# Fitting a Nanobody to a Helical Surface of a DUF2087 Protein

A surface that mixes nonpolar and charged side chains poses a chemical problem: a binder must cover the greasy groups without taking water from polar ones that it cannot pair. The site considered here, on a DUF2087 domain-containing protein from Lactobacillus, is such a surface, with leucine, methionine, phenylalanine and histidine alongside glutamates and lysines. The binder is a nanobody (VHH). All structures and outcomes here are computed, and none comes from an experiment.

Target sequence: MRYIDADGVVKVWPGKAKNRLLILKYLATKFEPTKKYSEQEVNLTLMHFVSDYVTRRRDLIENHFLNRTDDGRIYWLNEANRVKD

Starting nanobody: QVQLVESGGGVVQPGRSLRLSCAASGFTVSTASMGWYRQAPGKQRELVASILKKGSNTYYADSVKGRFTISRDNSKNTMYLQMNSLKPEDTAVYYCAKIDVSPFAPVKFVWGQGTQVTVSS

Here is the predicted structure of the unmutated complex.
Amino acid sequence: MRYIDADGVVKVWPGKAKNRLLILKYLATKFEPTKKYSEQEVNLTLMHFVSDYVTRRRDLIENHFLNRTDDGRIYWLNEANRVKD
Amino acid sequence: QVQLVESGGGVVQPGRSLRLSCAASGFTVSTASMGWYRQAPGKQRELVASILKKGSNTYYADSVKGRFTISRDNSKNTMYLQMNSLKPEDTAVYYCAKIDVSPFAPVKFVWGQGTQVTVSS
Repeated sequence: MRYIDADGVVKVWPGKAKNRLLILKYLATKFEPTKKYSEQEVNLTLMHFVSDYVTRRRDLIENHFLNRTDDGRIYWLNEANRVKD
Repeated sequence: QVQLVESGGGVVQPGRSLRLSCAASGFTVSTASMGWYRQAPGKQRELVASILKKGSNTYYADSVKGRFTISRDNSKNTMYLQMNSLKPEDTAVYYCAKIDVSPFAPVKFVWGQGTQVTVSS
């Protein structure tokens, strides 16, 4: 893949929003559907795939791939938006 | 089968050092992303340090940076946490973890049993 290397690491943050959403959808696949995560566990998960993991974590929340509590203590996968044909 | 066995915990006075070991079986530590977590009574488990499989990059929590060092010895298939200048707030059960990364599945964490570290005068 052009944006993702053989190890699954995101090499390039695309310029077009459509392609950015594809990358965020890819990153969302790295989270277990029923698991609750601390913020640090989300960061550790993302570190394996992207260097700018704090920004990507925020993007995942803002684009509704992840949910979190208002105090940021718990994150979880938004099942309604994870898989669409 | 993946197994992680922590050792090296104990009771020490403030300012002293401990070295934790995480003996691994069922995988090679040099090719894995791994980390140390800790959990104090009544608190959430927190990341202390990690070492990523790619490039041997390391991460440290701000509370331990400069005092703790994560490393691995490939010949012994073991990960270590050198803990210097220990403080009472470092008291916790310490867990090693393998971060199981796969292109076809969600990331999964595999945990050891934990080892108690108590820093008390």

Residues are numbered sequentially along each chain, not by an antibody scheme. Each mutant is made from, and compared with, the best design so far, called the parent.

## 1. L52Q

Binder L52, in CDR2, rests against target M47. With glutamine in its place, the mutant is a poorer predicted binder. It cannot be placed reliably on the target, but an amide is plausibly a worse partner for methionine than leucine is.

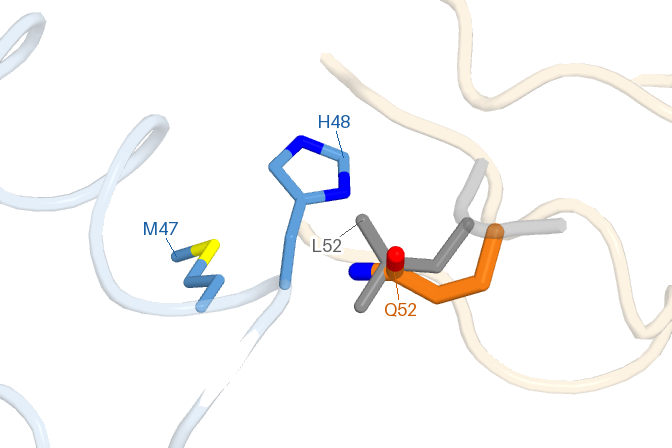
L52Q is laid onto the parent's pose, with the old side chain gray, the new one orange and target M47 and H48 blue. These views use one predicted model apiece and draw its polar contacts as dashes; some don't hold up in repeat predictions, and the text doesn't count them.

## 2. I99V

In CDR3, binder I99 touches target L44 and H48. Shortening it to valine leaves the score about level, so the parent stays. V99 reaches only H48, while binder S102 gains a backbone hydrogen bond to target K30. A slightly smaller hydrocarbon seems tolerable here.

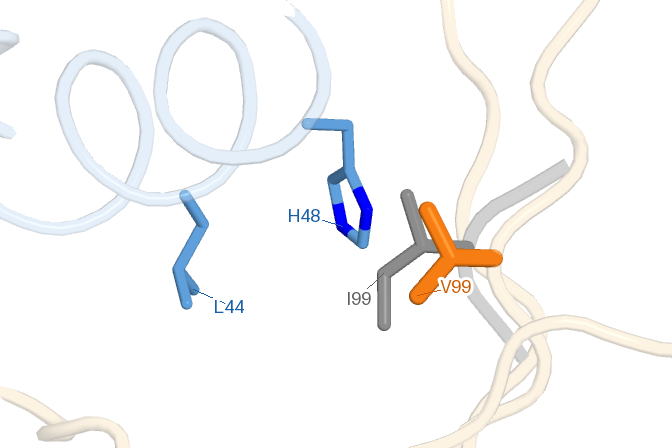
I99V is shown with target L44 and H48.

## 3. S33Q

Binder S33, in CDR1, hydrogen-bonds to target H48. The glutamine mutant is inferior by the score. Its placement is uncertain, though the longer side chain may overshoot a partner that serine already reaches.

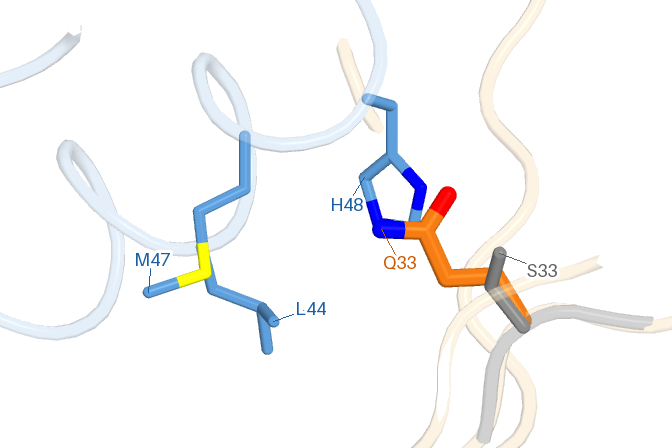
S33Q is laid onto the parent's pose beside target L44, M47 and H48.

## 4. L52H

Histidine now replaces binder L52, the neighbor of target M47. The result is a poorer predicted binder. H52 meets target H48 instead, binder L47 leaves target Q40, and binder K108 loses its salt bridge to target E32. Like glutamine, histidine may be too polar to cover the methionine well.

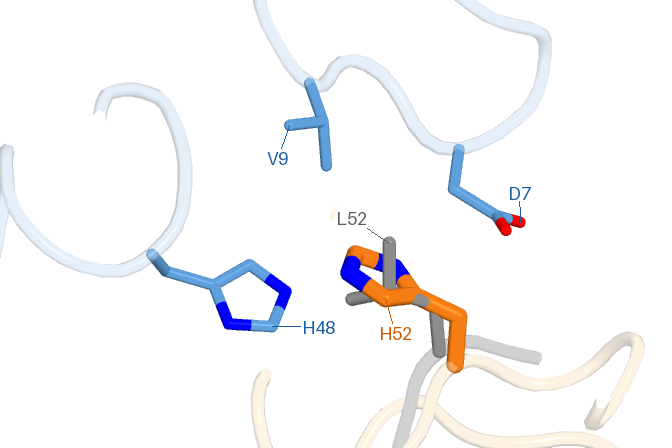
L52H is shown with target D7, V9 and H48, with the parent laid onto the new pose.

## 5. K53Y

Binder K53, in CDR2, has no persistent partner on the target. Changing it to tyrosine gives a better predicted binder, which becomes the parent. Y53 lies against target H48, and this ring contact apparently outweighs the loss of the salt bridge between binder K108 and target E32.

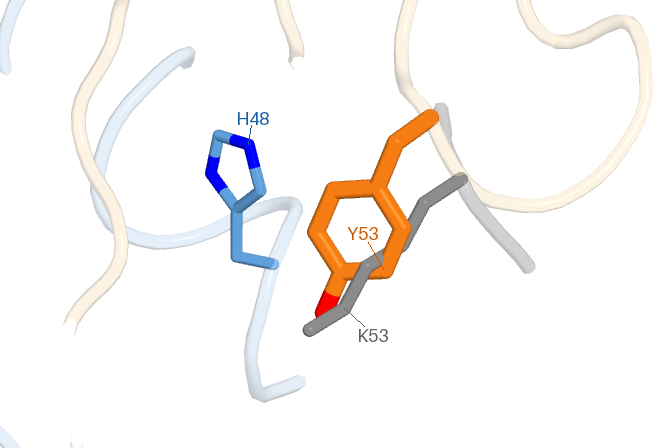
K53Y is shown with target H48.

## 6. A105L

Binder A105, in CDR3, only grazes target T29 and K30. The leucine mutant scores about the same and is not kept. Leucine brushes the same residues just as lightly, so its extra carbons probably bury little surface.

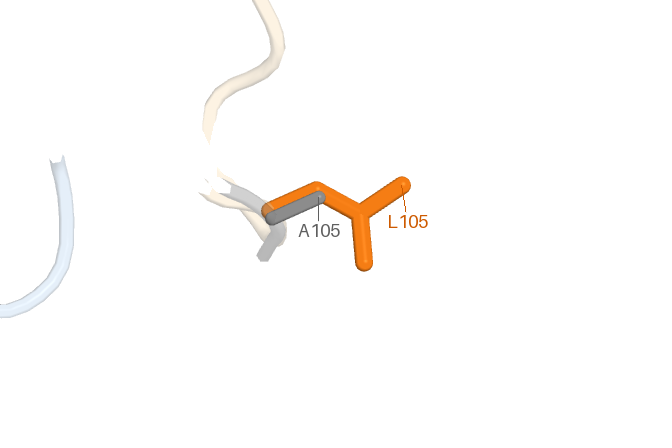
A105L is shown, with no target residue near enough to draw.

## 7. I99T

In the current parent, binder I99 contacts target L44. Threonine here makes a far poorer predicted binder. Yet T99 touches L44 and H48 and hydrogen-bonds to the latter. Binder F109 gains target E41 and L44, while binder L47 and S50 lose L44. Since the similarly sized valine is tolerated in mutant 2, the likely cost is burying a hydroxyl, which a hydrogen bond need not repay.

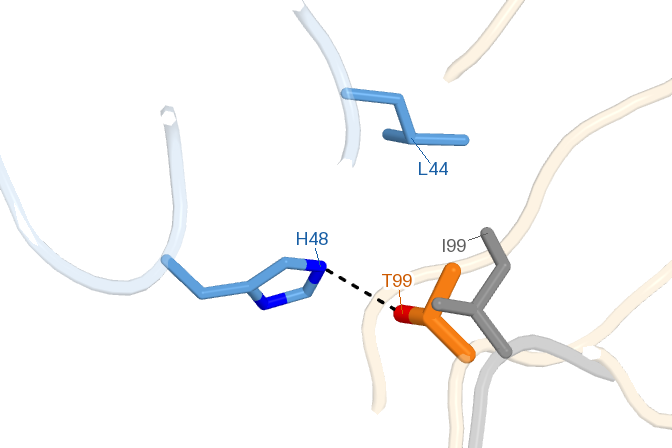
I99T is shown with target L44 and H48.

## 8. L52Y

Binder L52, still against target M47, is changed to tyrosine. This mutant is superior by the score and is carried forward. Y52 keeps the M47 contact and adds a hydrogen bond to that residue's backbone. Binder I99 and F109 gain target H48 and E41, respectively, while binder L47 loses target L44. Tyrosine seems to supply what glutamine and histidine do not: a broad nonpolar face together with a well-placed polar tip.

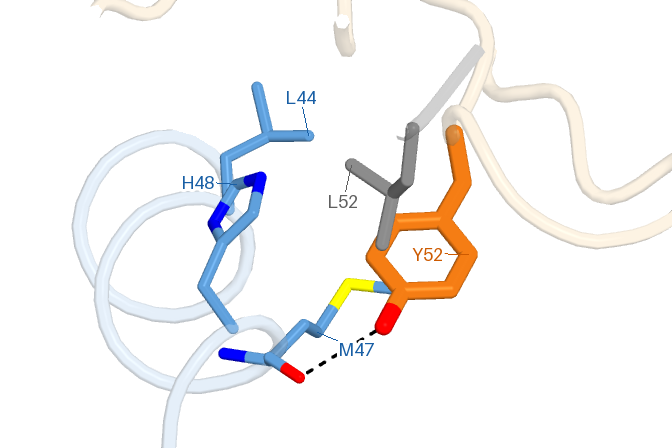
L52Y is shown with target L44, M47 and H48.

## 9. V107Y

Binder V107, in CDR3, nestles against target T45 and F49, and its backbone hydrogen-bonds to that of target K30. The tyrosine mutant is far inferior by the score. No dependable binding geometry emerges, perhaps because the ring cannot fit while the backbones stay paired.

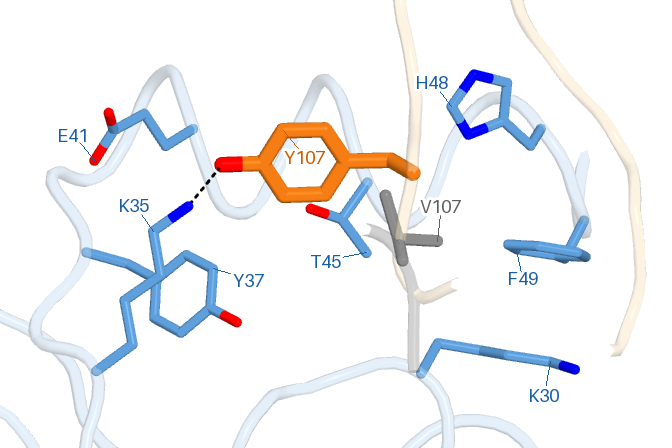
V107Y is shown among target residues including K30, T45 and F49.

## 10. V107L

Leucine adds just one carbon to binder V107, beside target K30, T45 and F49. This mutant is a far poorer predicted binder, and its position on the target is also unresolved. Leucine is amply hydrophobic, so the site probably depends on valine's compact, beta-branched shape.

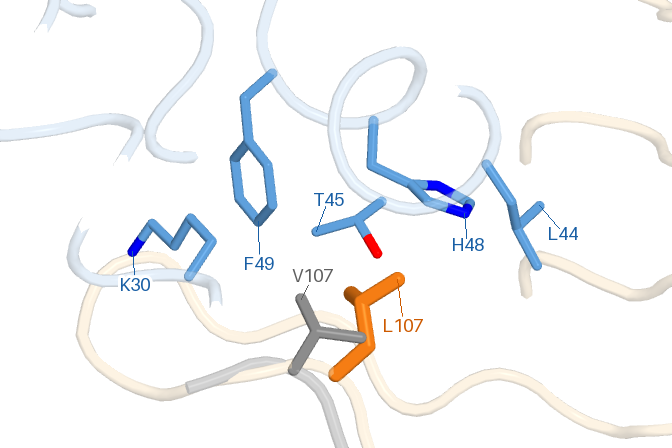
V107L is shown with target K30, L44, T45, H48 and F49.

## 11. Y53L

Leucine replaces the ring of binder Y53, which leans on target H48. By the score, the mutant is far inferior. L53 merely skims target D7, and the nanobody shifts, breaking the hydrogen bonds from binder S33 to target H48 and from binder Y37 to target E41. New framework contacts with target Q40, N43 and L44 apparently do not compensate. The ring may help hold the parent's orientation.

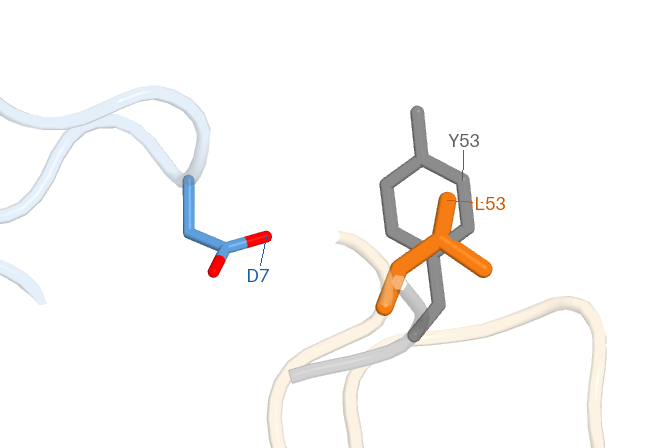
Y53L is shown with target D7, with the parent laid onto the new pose.

## 12. Y53I

Binder Y53, against target H48, is next changed to isoleucine, giving a far poorer predicted binder. I53 hardly reaches target D7, and the nanobody again moves. Its framework trades contacts with target Q40 and E41 for others with L44 and M47. Both aliphatic mutants suggest that hydrophobicity alone cannot replace a flat ring beside the histidine.

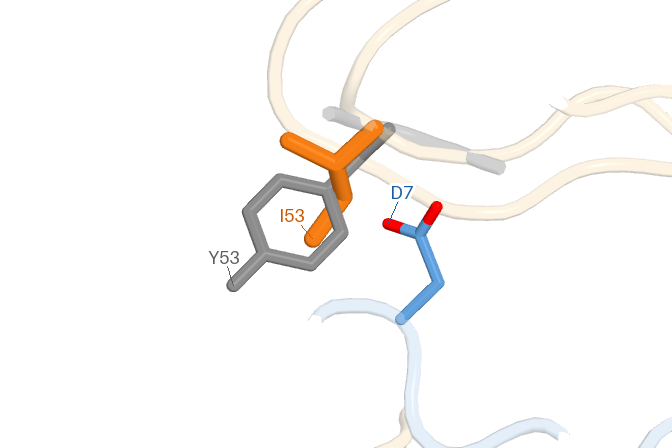
Y53I is shown with target D7, with the parent laid onto the new pose.

## 13. K108Y

In this parent, binder K108 of CDR3 again forms a salt bridge with target E32. Tyrosine leaves predicted binding essentially unchanged, and lysine stays. Y108 rests against E32 without pairing charges, which suggests that the salt bridge is replaceable.

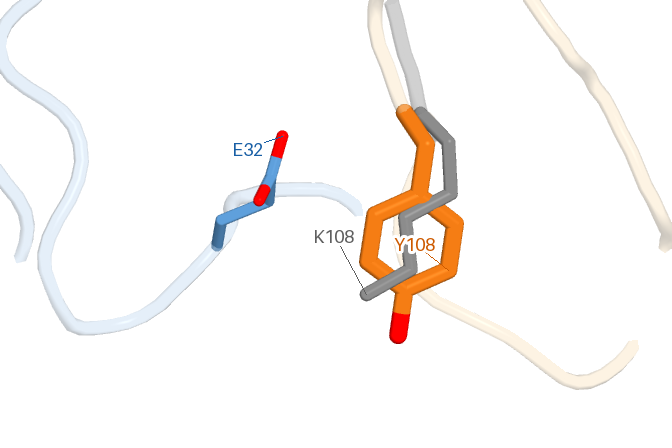
K108Y is shown with target E32.

## 14. S50Q

Binder S50, in CDR2, sits against target L44. Lengthening it to glutamine yields a mutant far inferior by the score. Q50 touches and hydrogen-bonds to target H48, but the nanobody is displaced, so that binder S33 loses its bond to H48 and binder Y37 loses target E41. There is probably too little room for glutamine in the parent's arrangement.

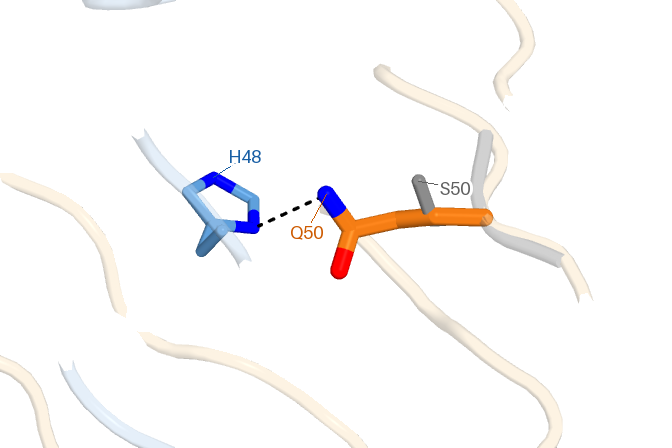
S50Q is shown with target H48, with the parent laid onto the new pose.

## 15. S50W

Tryptophan takes the place of binder S50 beside target L44. The mutant is a far poorer predicted binder. W50 still touches L44, which binder Y37 now also meets, and binder L47 gains a backbone hydrogen bond to target Q40. However, binder Y37 loses its hydrogen bond to target E41, and binder Y59 leaves Q40. Bulk at position 50 again appears to disturb neighboring contacts.

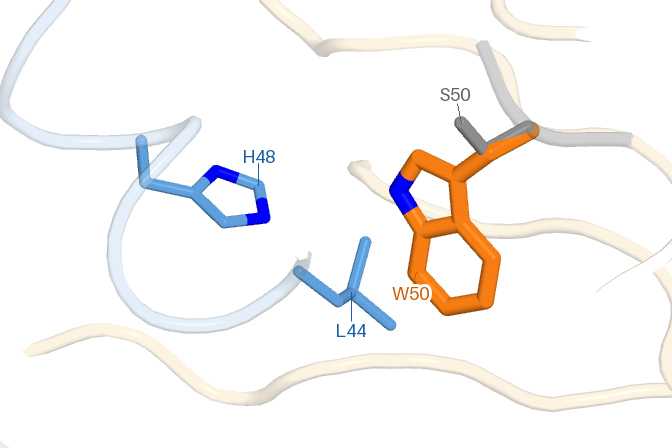
S50W is shown with target L44 and H48, with the parent laid onto the new pose.

## 16. A105Y

Binder A105, in glancing contact with target T29 and K30, becomes tyrosine. The mutant is a better predicted binder and is kept. Y105 has no consistent target partner, although neighboring P106 gains target K30 and binder S50 loses target L44. These contacts do not clearly explain the gain, which may come from an effect on loop shape.

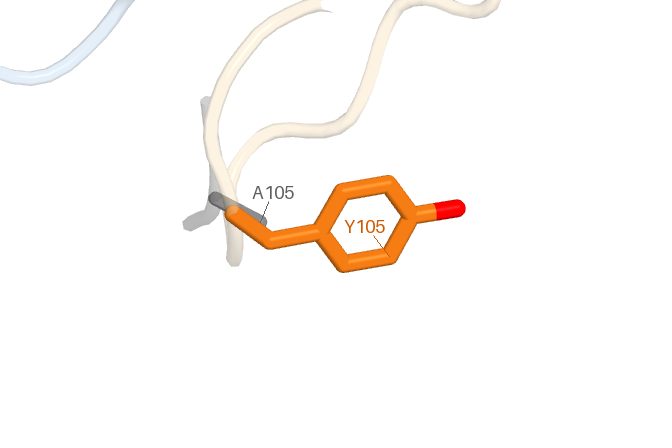
A105Y is shown, with no target residue near enough to draw.

## What the target wants from a binder

The best design is L52Y+K53Y+A105Y. It is a far better predicted binder than the start, and its interface is modelled with confidence.

Final nanobody: QVQLVESGGGVVQPGRSLRLSCAASGFTVSTASMGWYRQAPGKQRELVASIYYKGSNTYYADSVKGRFTISRDNSKNTMYLQMNSLKPEDTAVYYCAKIDVSPFYPVKFVWGQGTQVTVSS

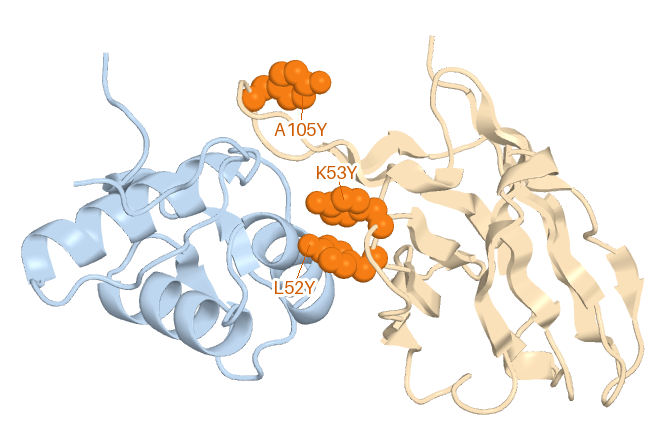
The final complex is shown with the target pale blue, the binder pale orange and the side chains that differ from the start as orange spheres.

The predictions favor a binder that surrounds target H48, with a short hydrogen-bonding serine at 33, tyrosines at 52 and 53, and nonpolar I99 and V101. Binder Y52 also covers target M47 and bonds to its backbone. In CDR3, they favor compact V107 against target T45 and F49, with its backbone paired to target K30. Around this core, binder Y37 bonds to target E41, binder L47 and Y59 meet target Q40, and binder P106 and F109 extend the CDR3 contact, though none of these is varied here.

Binder position 50 is best kept small, and tyrosine is favored at 105 for reasons that remain unclear. Position 108 accepts lysine or tyrosine. The predictions disfavor glutamine at 33, glutamine or histidine at 52, leucine or isoleucine at 53, a hydroxyl at 99, and added bulk at 50 or 107. A new hydrogen bond appears worthwhile when the side chain that carries it also suits the space and polarity around it.